# Substitutions in an antibody Fv against an ArsR family regulator

The target is an ArsR family transcriptional regulator from Halobacteria, possibly a single domain of it. The site spans a helix, neighbouring strands and several loops, mixing charged side chains with nonpolar patches.

Target sequence: MSVTRRDVLEELERQSDASTGKRTSVESLADALAADERTVREQLDGLESCALADIDANGRVRITVTGEELLALDLDEMIVVDAEVTDRG

Starting Fv: VH: EVQLVESGGGLIQPGGSLRLSCAASGLTISSYVMSWVRQAPGKGLEWVSVIYILGTTHYADSVKGRFTISRDNSKNTLYLQMNSLRAEDTAVYYCARGDHRLESWGQGTLVTVSS VL: DIQMTQSPSSLSASVGDRVTITCQASQDIDSDLNWYQQKPGKAPKLLIYDATALQTGVPSRFSGSGSGTDFTFTISSLQPEDIATYYCQQSFGIPYTFGQGTRLEIK

Predicted starting complex, target first:
Amino acid sequence: MSVTRRDVLEELERQSDASTGKRTSVESLADALAADERTVREQLDGLESCALADIDANGRVRITVTGEELLALDLDEMIVVDAEVTDRG
Amino acid sequence: EVQLVESGGGLIQPGGSLRLSCAASGLTISSYVMSWVRQAPGKGLEWVSVIYILGTTHYADSVKGRFTISRDNSKNTLYLQMNSLRAEDTAVYYCARGDHRLESWGQGTLVTVSS
Amino acid sequence: DIQMTQSPSSLSASVGDRVTITCQASQDIDSDLNWYQQKPGKAPKLLIYDATALQTGVPSRFSGSGSGTDFTFTISSLQPEDIATYYCQQSFGIPYTFGQGTRLEIK
């Protein structure tokens, strides 16, 4: 079953919080999405490259404020790598 | 090469207003999260404000309601409008790229609020 | 707001010494902690993020450790160019507060 970046971003919003720093794991996201962890990790890497997710040095993940902004605007814009959008470093 | 250059600092009386500018080159400010951080003379760093890619803003409680962060994408410039200035706002003001991790910094501009 | 307390406030050491600076958070911040270096008259520079990750271009003599509330910044062999004030900063949640700083000088 295919899991989209939007699906992962929406679940990341449910499990994490940009303002309070709450993080989640690839395992927890995969369980909630009924998807394998490798597929979820690939989508998270895409989200990070667009500055929509923050993956820390320990591999734990949270949604960014920009990710929350995108979902609040209810945009169907592609979550696509833009050369001008900063990912995690 | 990313460069951030602050300007607009100076001496102002309490209650006055001042607008700081941060001109960017080597990056497009609309594509990045941008922050202001200040440092009172001889003191530590204090986060002041942030503007996110889609326009959400946040402020430190000490400046909320008095300071406004904004940007003009056509000029590739970040602004900090400072109103109702107080002596405790005296500081060097830095602009920086990022929010929780501040990677590129300008050289700063000094604001002195004194009678 | 999350308060960050650094120790010591100032420190003198000799070239080649191992230098240790600590930072304590007022609550559990996981590993969401950064370390910055500020040389006199200059803007701060990010050295370490996520408690342990070295920023690109930063010498390997700099390191960070810790999680939860207690964090440590270490210079394994002090060099003359490391004279600076060092700040920790929590990256856990808004507002992203800094420690008060540790001034490092050469004996």

Every statement about binding here rests on computed assessments of predicted structures, and nothing was measured. Residues marked HC (heavy chain) or LC (light chain) are the binder's, and all others are the target's. Numbering is sequential along each chain.

In the starting model, CDR-H2 lay against the target's helix, while the LC loops met its strands and loops. Each trial was compared with the baseline, the best design up to then.

## Trial 1: LC isoleucine 94 to leucine

With this CDR-L3 substitution, predicted binding held steady. LC Ile94 had made a backbone hydrogen bond with target Ser19, which leucine only grazed. Elsewhere, HC Leu54 gained packing on Leu73, perhaps compensating. The baseline stayed.

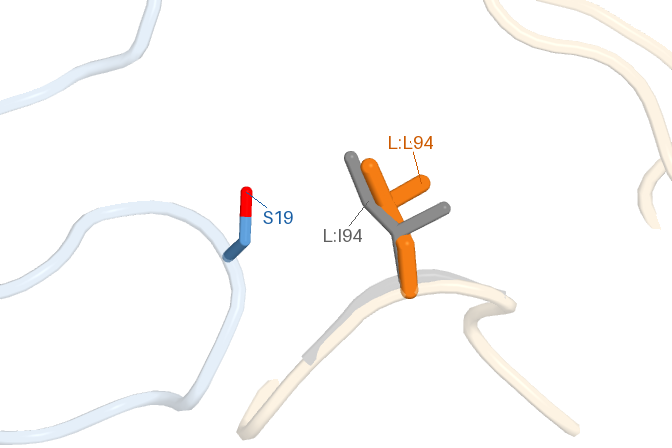
LC isoleucine 94 to leucine near Ser19, with the old side chain gray, the new one orange and target residues blue. Only one of the repeated predictions is pictured each time, with dashes for its possible hydrogen bonds; only those that persist from model to model count as bonds in the text.

## Trial 2: HC threonine 28 to asparagine and HC tyrosine 52 to lysine

The calculations indicated that this pair strongly disfavored complex formation, and it was dropped. HC Thr28 in CDR-H1 had brushed target Glu84, and HC Tyr52 in CDR-H2 had packed on Val65. The variant could not be placed reliably, leaving its contacts unknown. Trading an aromatic ring for a charge beside valine plausibly hurt, but neither substitution was tested alone.

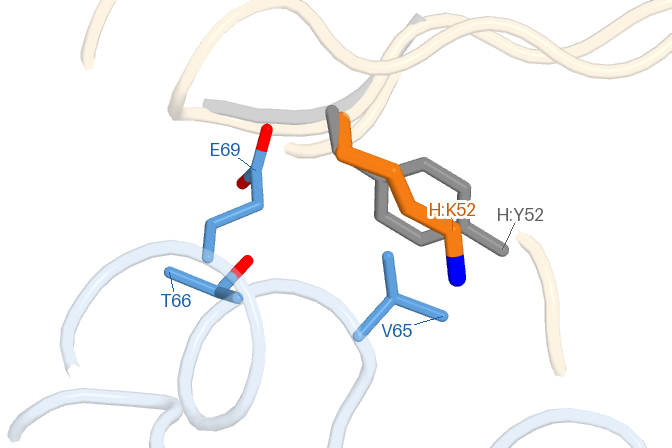
HC tyrosine 52 to lysine, overlaid on the earlier pose near target Val65, Thr66 and Glu69.

## Trial 3: HC histidine 100 to isoleucine

Following this CDR-H3 substitution, the Fv was predicted to bind more tightly. Histidine had only skimmed target Asp54, Arg62 and Arg88, whereas isoleucine packed on Asp54. Charged residues also have carbon atoms to pack against, and a branched nonpolar side chain apparently fitted them better. This became the baseline.

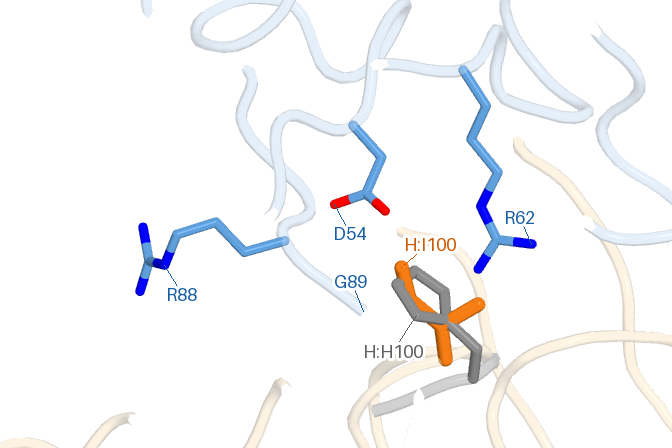
HC histidine 100 to isoleucine beside target Asp54, Arg62, Arg88 and Gly89.

## Trial 4: LC glycine 93 to aspartate

This CDR-L3 variant was expected to bind more weakly and was discarded. Glycine had lightly touched target Ser19, and aspartate packed on Thr20. That contact does not explain the loss, though the loop may have needed glycine's flexibility or tolerated charge poorly.

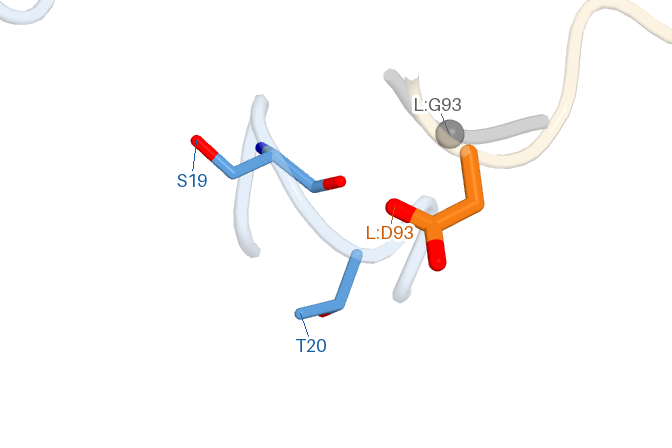
LC glycine 93 to aspartate near target Ser19 and Thr20.

## Trial 5: LC serine 31 to isoleucine

With isoleucine at this CDR-L1 position, predicted binding improved. Serine had hydrogen-bonded to target Asn58, while isoleucine packed on both Asp56 and Asn58. Broader packing seemingly outweighed a hydrogen bond that water could replace, even though LC Asp30 now lay near the like-charged Asp56. The substitution joined the baseline.

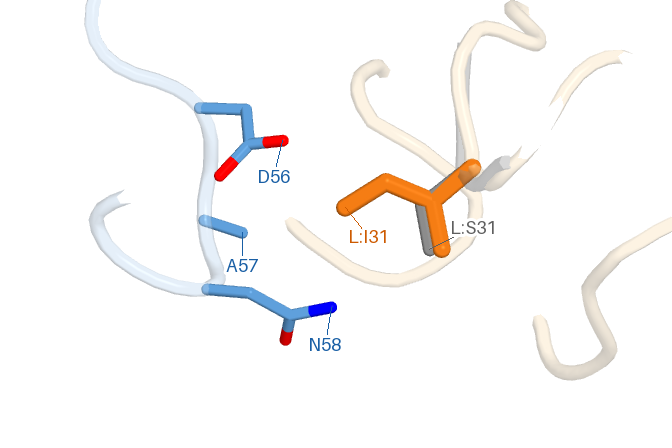
LC serine 31 to isoleucine beside target Asp56, Ala57 and Asn58.

## Trial 6: LC phenylalanine 92 to tyrosine

The calculations found this CDR-L3 substitution neutral, and it was not kept. Tyrosine preserved the packing on target Thr20 and Gly21 and the backbone hydrogen bonds to Gly21 and Arg62. It added a hydrogen bond to the Thr20 backbone, while LC Asp30 lost its salt bridge with Arg60, with no net benefit.

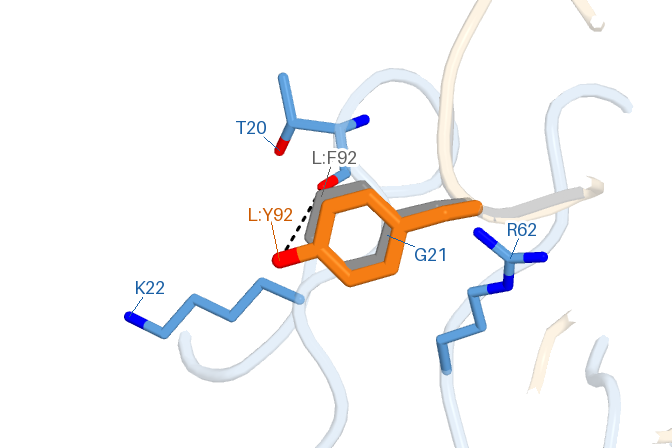
LC phenylalanine 92 to tyrosine among target Thr20, Gly21, Lys22 and Arg62.

## Trial 7: LC glycine 93 to aspartate

On the updated baseline, this substitution was again predicted to loosen binding and was left out. Glycine had grazed target Ser19, and aspartate now only grazed Ser19 and Thr20. A loss with or without packing on Thr20 suggested a cost from loop shape or charge.

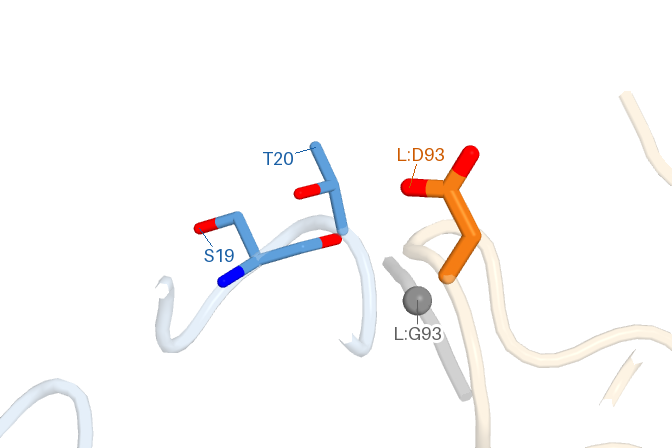
LC glycine 93 to aspartate on the updated baseline, near target Ser19 and Thr20.

## Trial 8: HC isoleucine 100 to leucine and LC phenylalanine 92 to methionine

This double variant was expected to bind more strongly and became the baseline. HC Leu100 kept the packing on target Asp54 and extended it to Arg62, perhaps because leucine branches farther from the backbone. LC Met92 retained the backbone hydrogen bond to Arg62 but gave up phenylalanine's contacts with Thr20 and Gly21. Neither substitution could be credited separately.

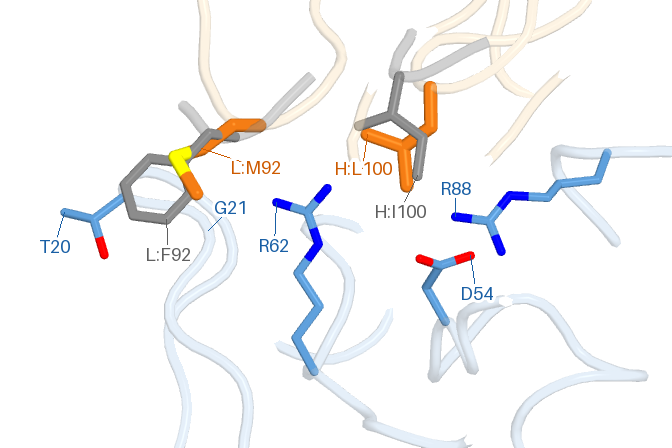
HC isoleucine 100 to leucine and LC phenylalanine 92 to methionine, with target Thr20, Gly21, Asp54, Arg62 and Arg88.

## Trial 9: HC leucine 100 to aspartate

With aspartate here, predicted binding deteriorated sharply, so leucine stayed. Packing on target Asp54 and Arg62 gave way to a salt bridge with Arg62, which LC Asp32 also paired with. However, the new carboxylate sat close to Asp54. Repulsion, lost packing and the cost of shedding water probably outweighed the new ion pairs.

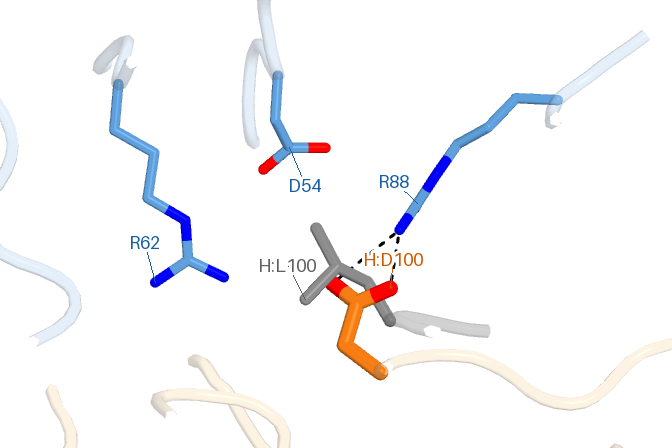
HC leucine 100 to aspartate beside target Asp54, Arg62 and Arg88.

## Trial 10: LC isoleucine 94 to leucine

The calculations again rated this substitution neutral, and isoleucine remained. Both side chains made only glancing contact with target Ser19, so their different branching probably mattered little.

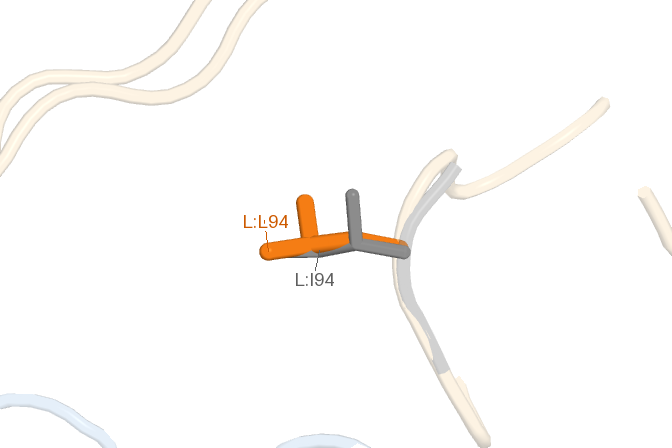
LC isoleucine 94 to leucine, with no target residue near enough to draw.

## Trial 11: HC glycine 55 to glutamate

After this CDR-H2 substitution, the Fv was predicted to bind about as tightly, and the baseline stood. The hydrogen bond to target Glu69 survived, as it came from the backbone and needed no particular side chain. Elsewhere, HC Glu103 gained packing on Gly89.

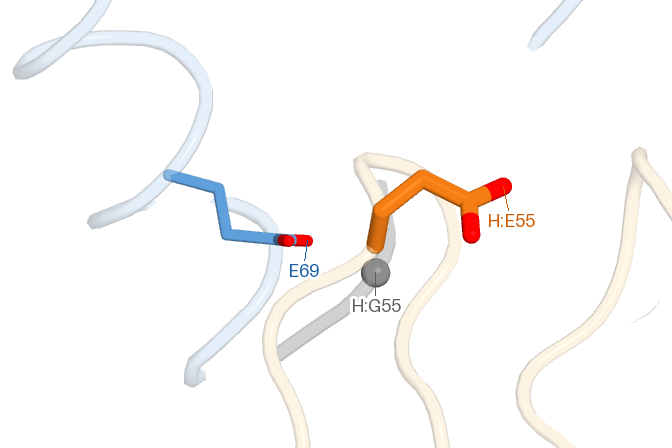
HC glycine 55 to glutamate near target Glu69.

## Trial 12: LC aspartate 30 to glycine

This CDR-L1 variant was expected to bind on par with the baseline and was not adopted. Glycine removed both a salt bridge with target Arg60 and an unfavorable approach to Asp56, which may have cancelled out. LC Asp32 also gained a salt bridge with Arg62, and LC Met92 packed on Gly21.

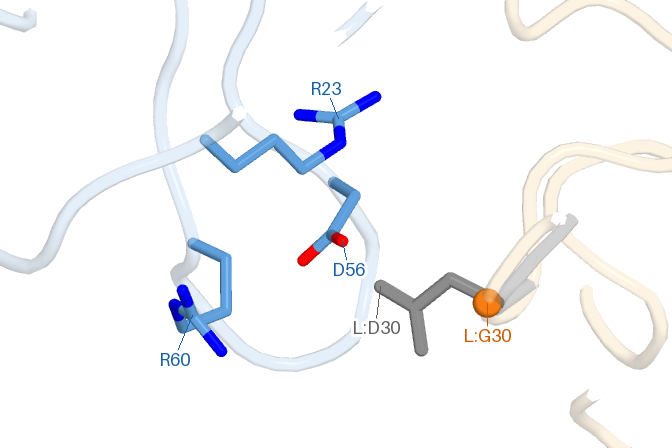
LC aspartate 30 to glycine near target Arg23, Asp56 and Arg60.

## Trial 13: HC arginine 97 to proline

With proline at the base of CDR-H3, predicted binding was essentially unchanged. Neither residue made lasting contact with the target, which may explain why so drastic a change was tolerated. Arginine was retained.

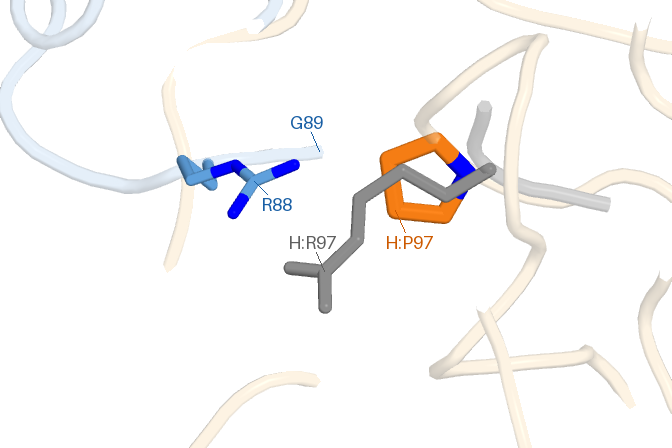
HC arginine 97 to proline, shown with target Arg88 and Gly89.

## Trial 14: LC aspartate 32 to tryptophan

The calculations indicated that this CDR-L1 substitution heavily disfavored the complex, and it was rejected. Aspartate had formed a salt bridge with target Arg23, despite lying near Asp56. Tryptophan packed on Arg23 and hydrogen-bonded to Asp56, while LC Ile31 lost its packing on Ala57. The ring probably could not replace the charge pairing and may have crowded the loop.

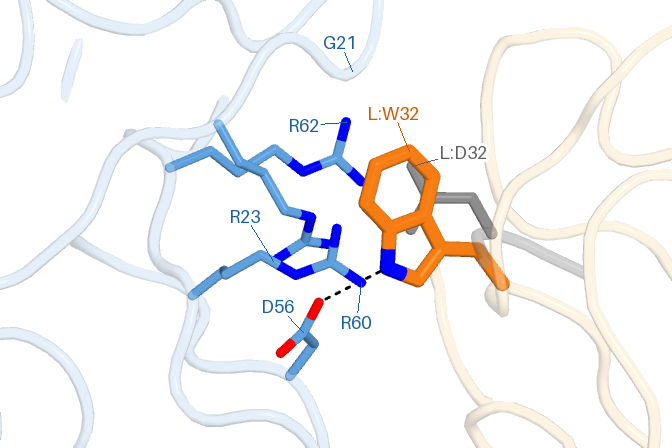
LC aspartate 32 to tryptophan among target Gly21, Arg23, Asp56, Arg60 and Arg62.

## Trial 15: HC serine 31 to alanine

Following this CDR-H1 substitution, the Fv was predicted to bind much as before, so serine stayed. It had only brushed target Val85, Thr86 and Asp87, and alanine made no consistent contact. The hydroxyl seemingly contributed little.

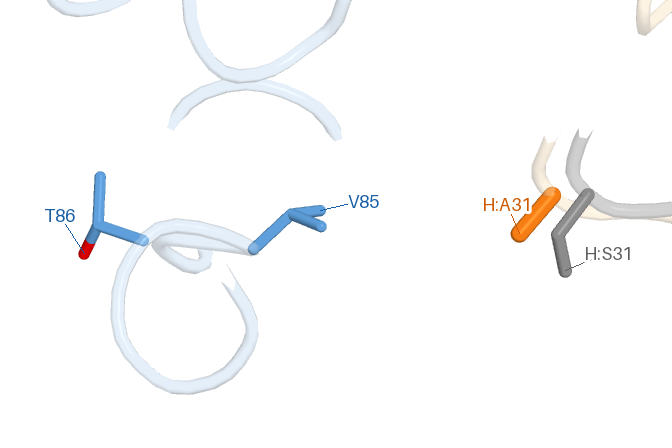
HC serine 31 to alanine near target Val85 and Thr86.

## Trial 16: HC glutamate 103 to glutamine

This CDR-H3 variant was expected to match the baseline in binding and was set aside. Removing the charge ended a faint contact with target Gly89. The pose shifted and HC Tyr32 gained packing on Ala83, without a clear advantage.

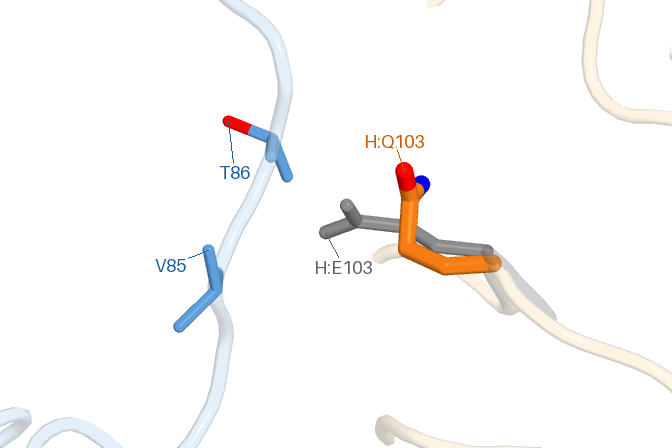
HC glutamate 103 to glutamine, with the old binder overlaid on the new pose near target Val85 and Thr86.

## Trial 17: HC serine 31 to arginine

With arginine here, predicted binding stayed level, and the baseline was unchanged. Serine's light contacts with target Val85 through Asp87 disappeared, and arginine formed no stable pairing with Asp87. A nearby opposite charge did not guarantee a salt bridge.

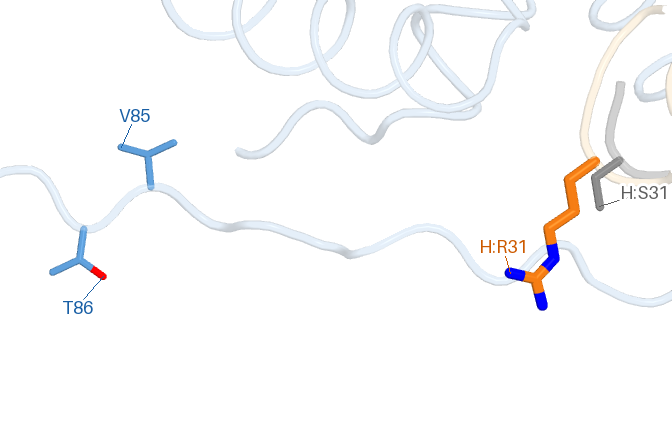
HC serine 31 to arginine near target Val85 and Thr86.

## Trial 18: HC tyrosine 32 to histidine

The calculations showed this CDR-H1 substitution to be neutral, and it was not carried forward. Tyrosine had packed on target Thr86 and Asp87, while the smaller histidine made no sustained contact. Packing on this possibly mobile tail appeared to be worth little.

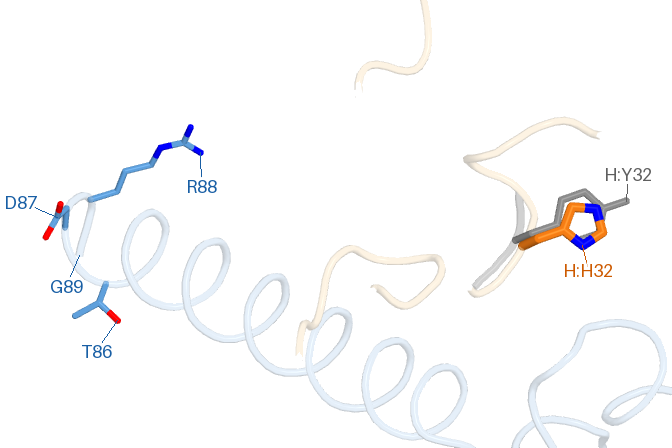
HC tyrosine 32 to histidine near target Thr86, Asp87, Arg88 and Gly89.

## The resulting design

The best design came from trial 8 and carried HC Leu100, LC Ile31 and LC Met92. Its interface was modelled with confidence, and its predicted binding was far better than that of the starting Fv.

Final Fv: VH: EVQLVESGGGLIQPGGSLRLSCAASGLTISSYVMSWVRQAPGKGLEWVSVIYILGTTHYADSVKGRFTISRDNSKNTLYLQMNSLRAEDTAVYYCARGDLRLESWGQGTLVTVSS VL: DIQMTQSPSSLSASVGDRVTITCQASQDIDIDLNWYQQKPGKAPKLLIYDATALQTGVPSRFSGSGSGTDFTFTISSLQPEDIATYYCQQSMGIPYTFGQGTRLEIK

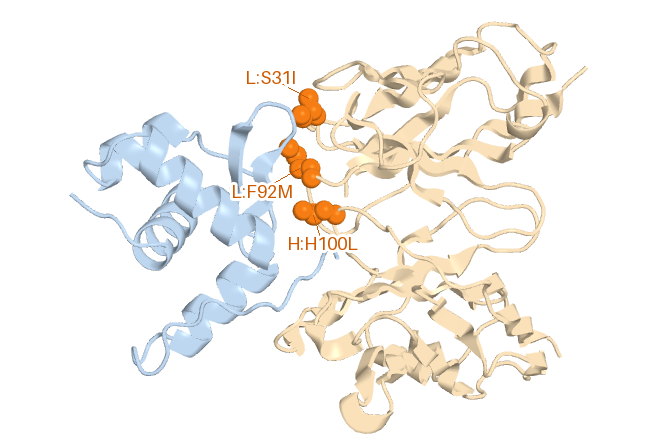
The final complex, with the target pale blue, the binder pale orange and side chains that differ from the start as orange spheres.

## What this target wants from a binder

The predictions favored branched nonpolar side chains at HC 100, against target Asp54 and Arg62, and at LC 31, against Asp56 through Asn58. They also favored a small acidic residue at LC 32, paired with Arg23, and glycine over aspartate at LC 93.

In the final model, HC Tyr52, Ile53, Leu54 and Thr56 packed along the target's helix from Val65 to Leu70, with CDR-H2 hydrogen-bonding to Glu69. HC Arg101 paired with Asp54, LC Asp50 contacted Asp56 and Ala57, and the backbones of LC 91 and 92 held Arg62. Most of these contacts were not tested individually.

The calculations argued against aspartate at HC 100, tryptophan at LC 32, and HC Lys52 combined with HC Asn28. Substitutions facing the target's tail made little difference. Overall, the predictions favored snug nonpolar packing even against charged target residues, and caution with new charges where acids and bases sit side by side.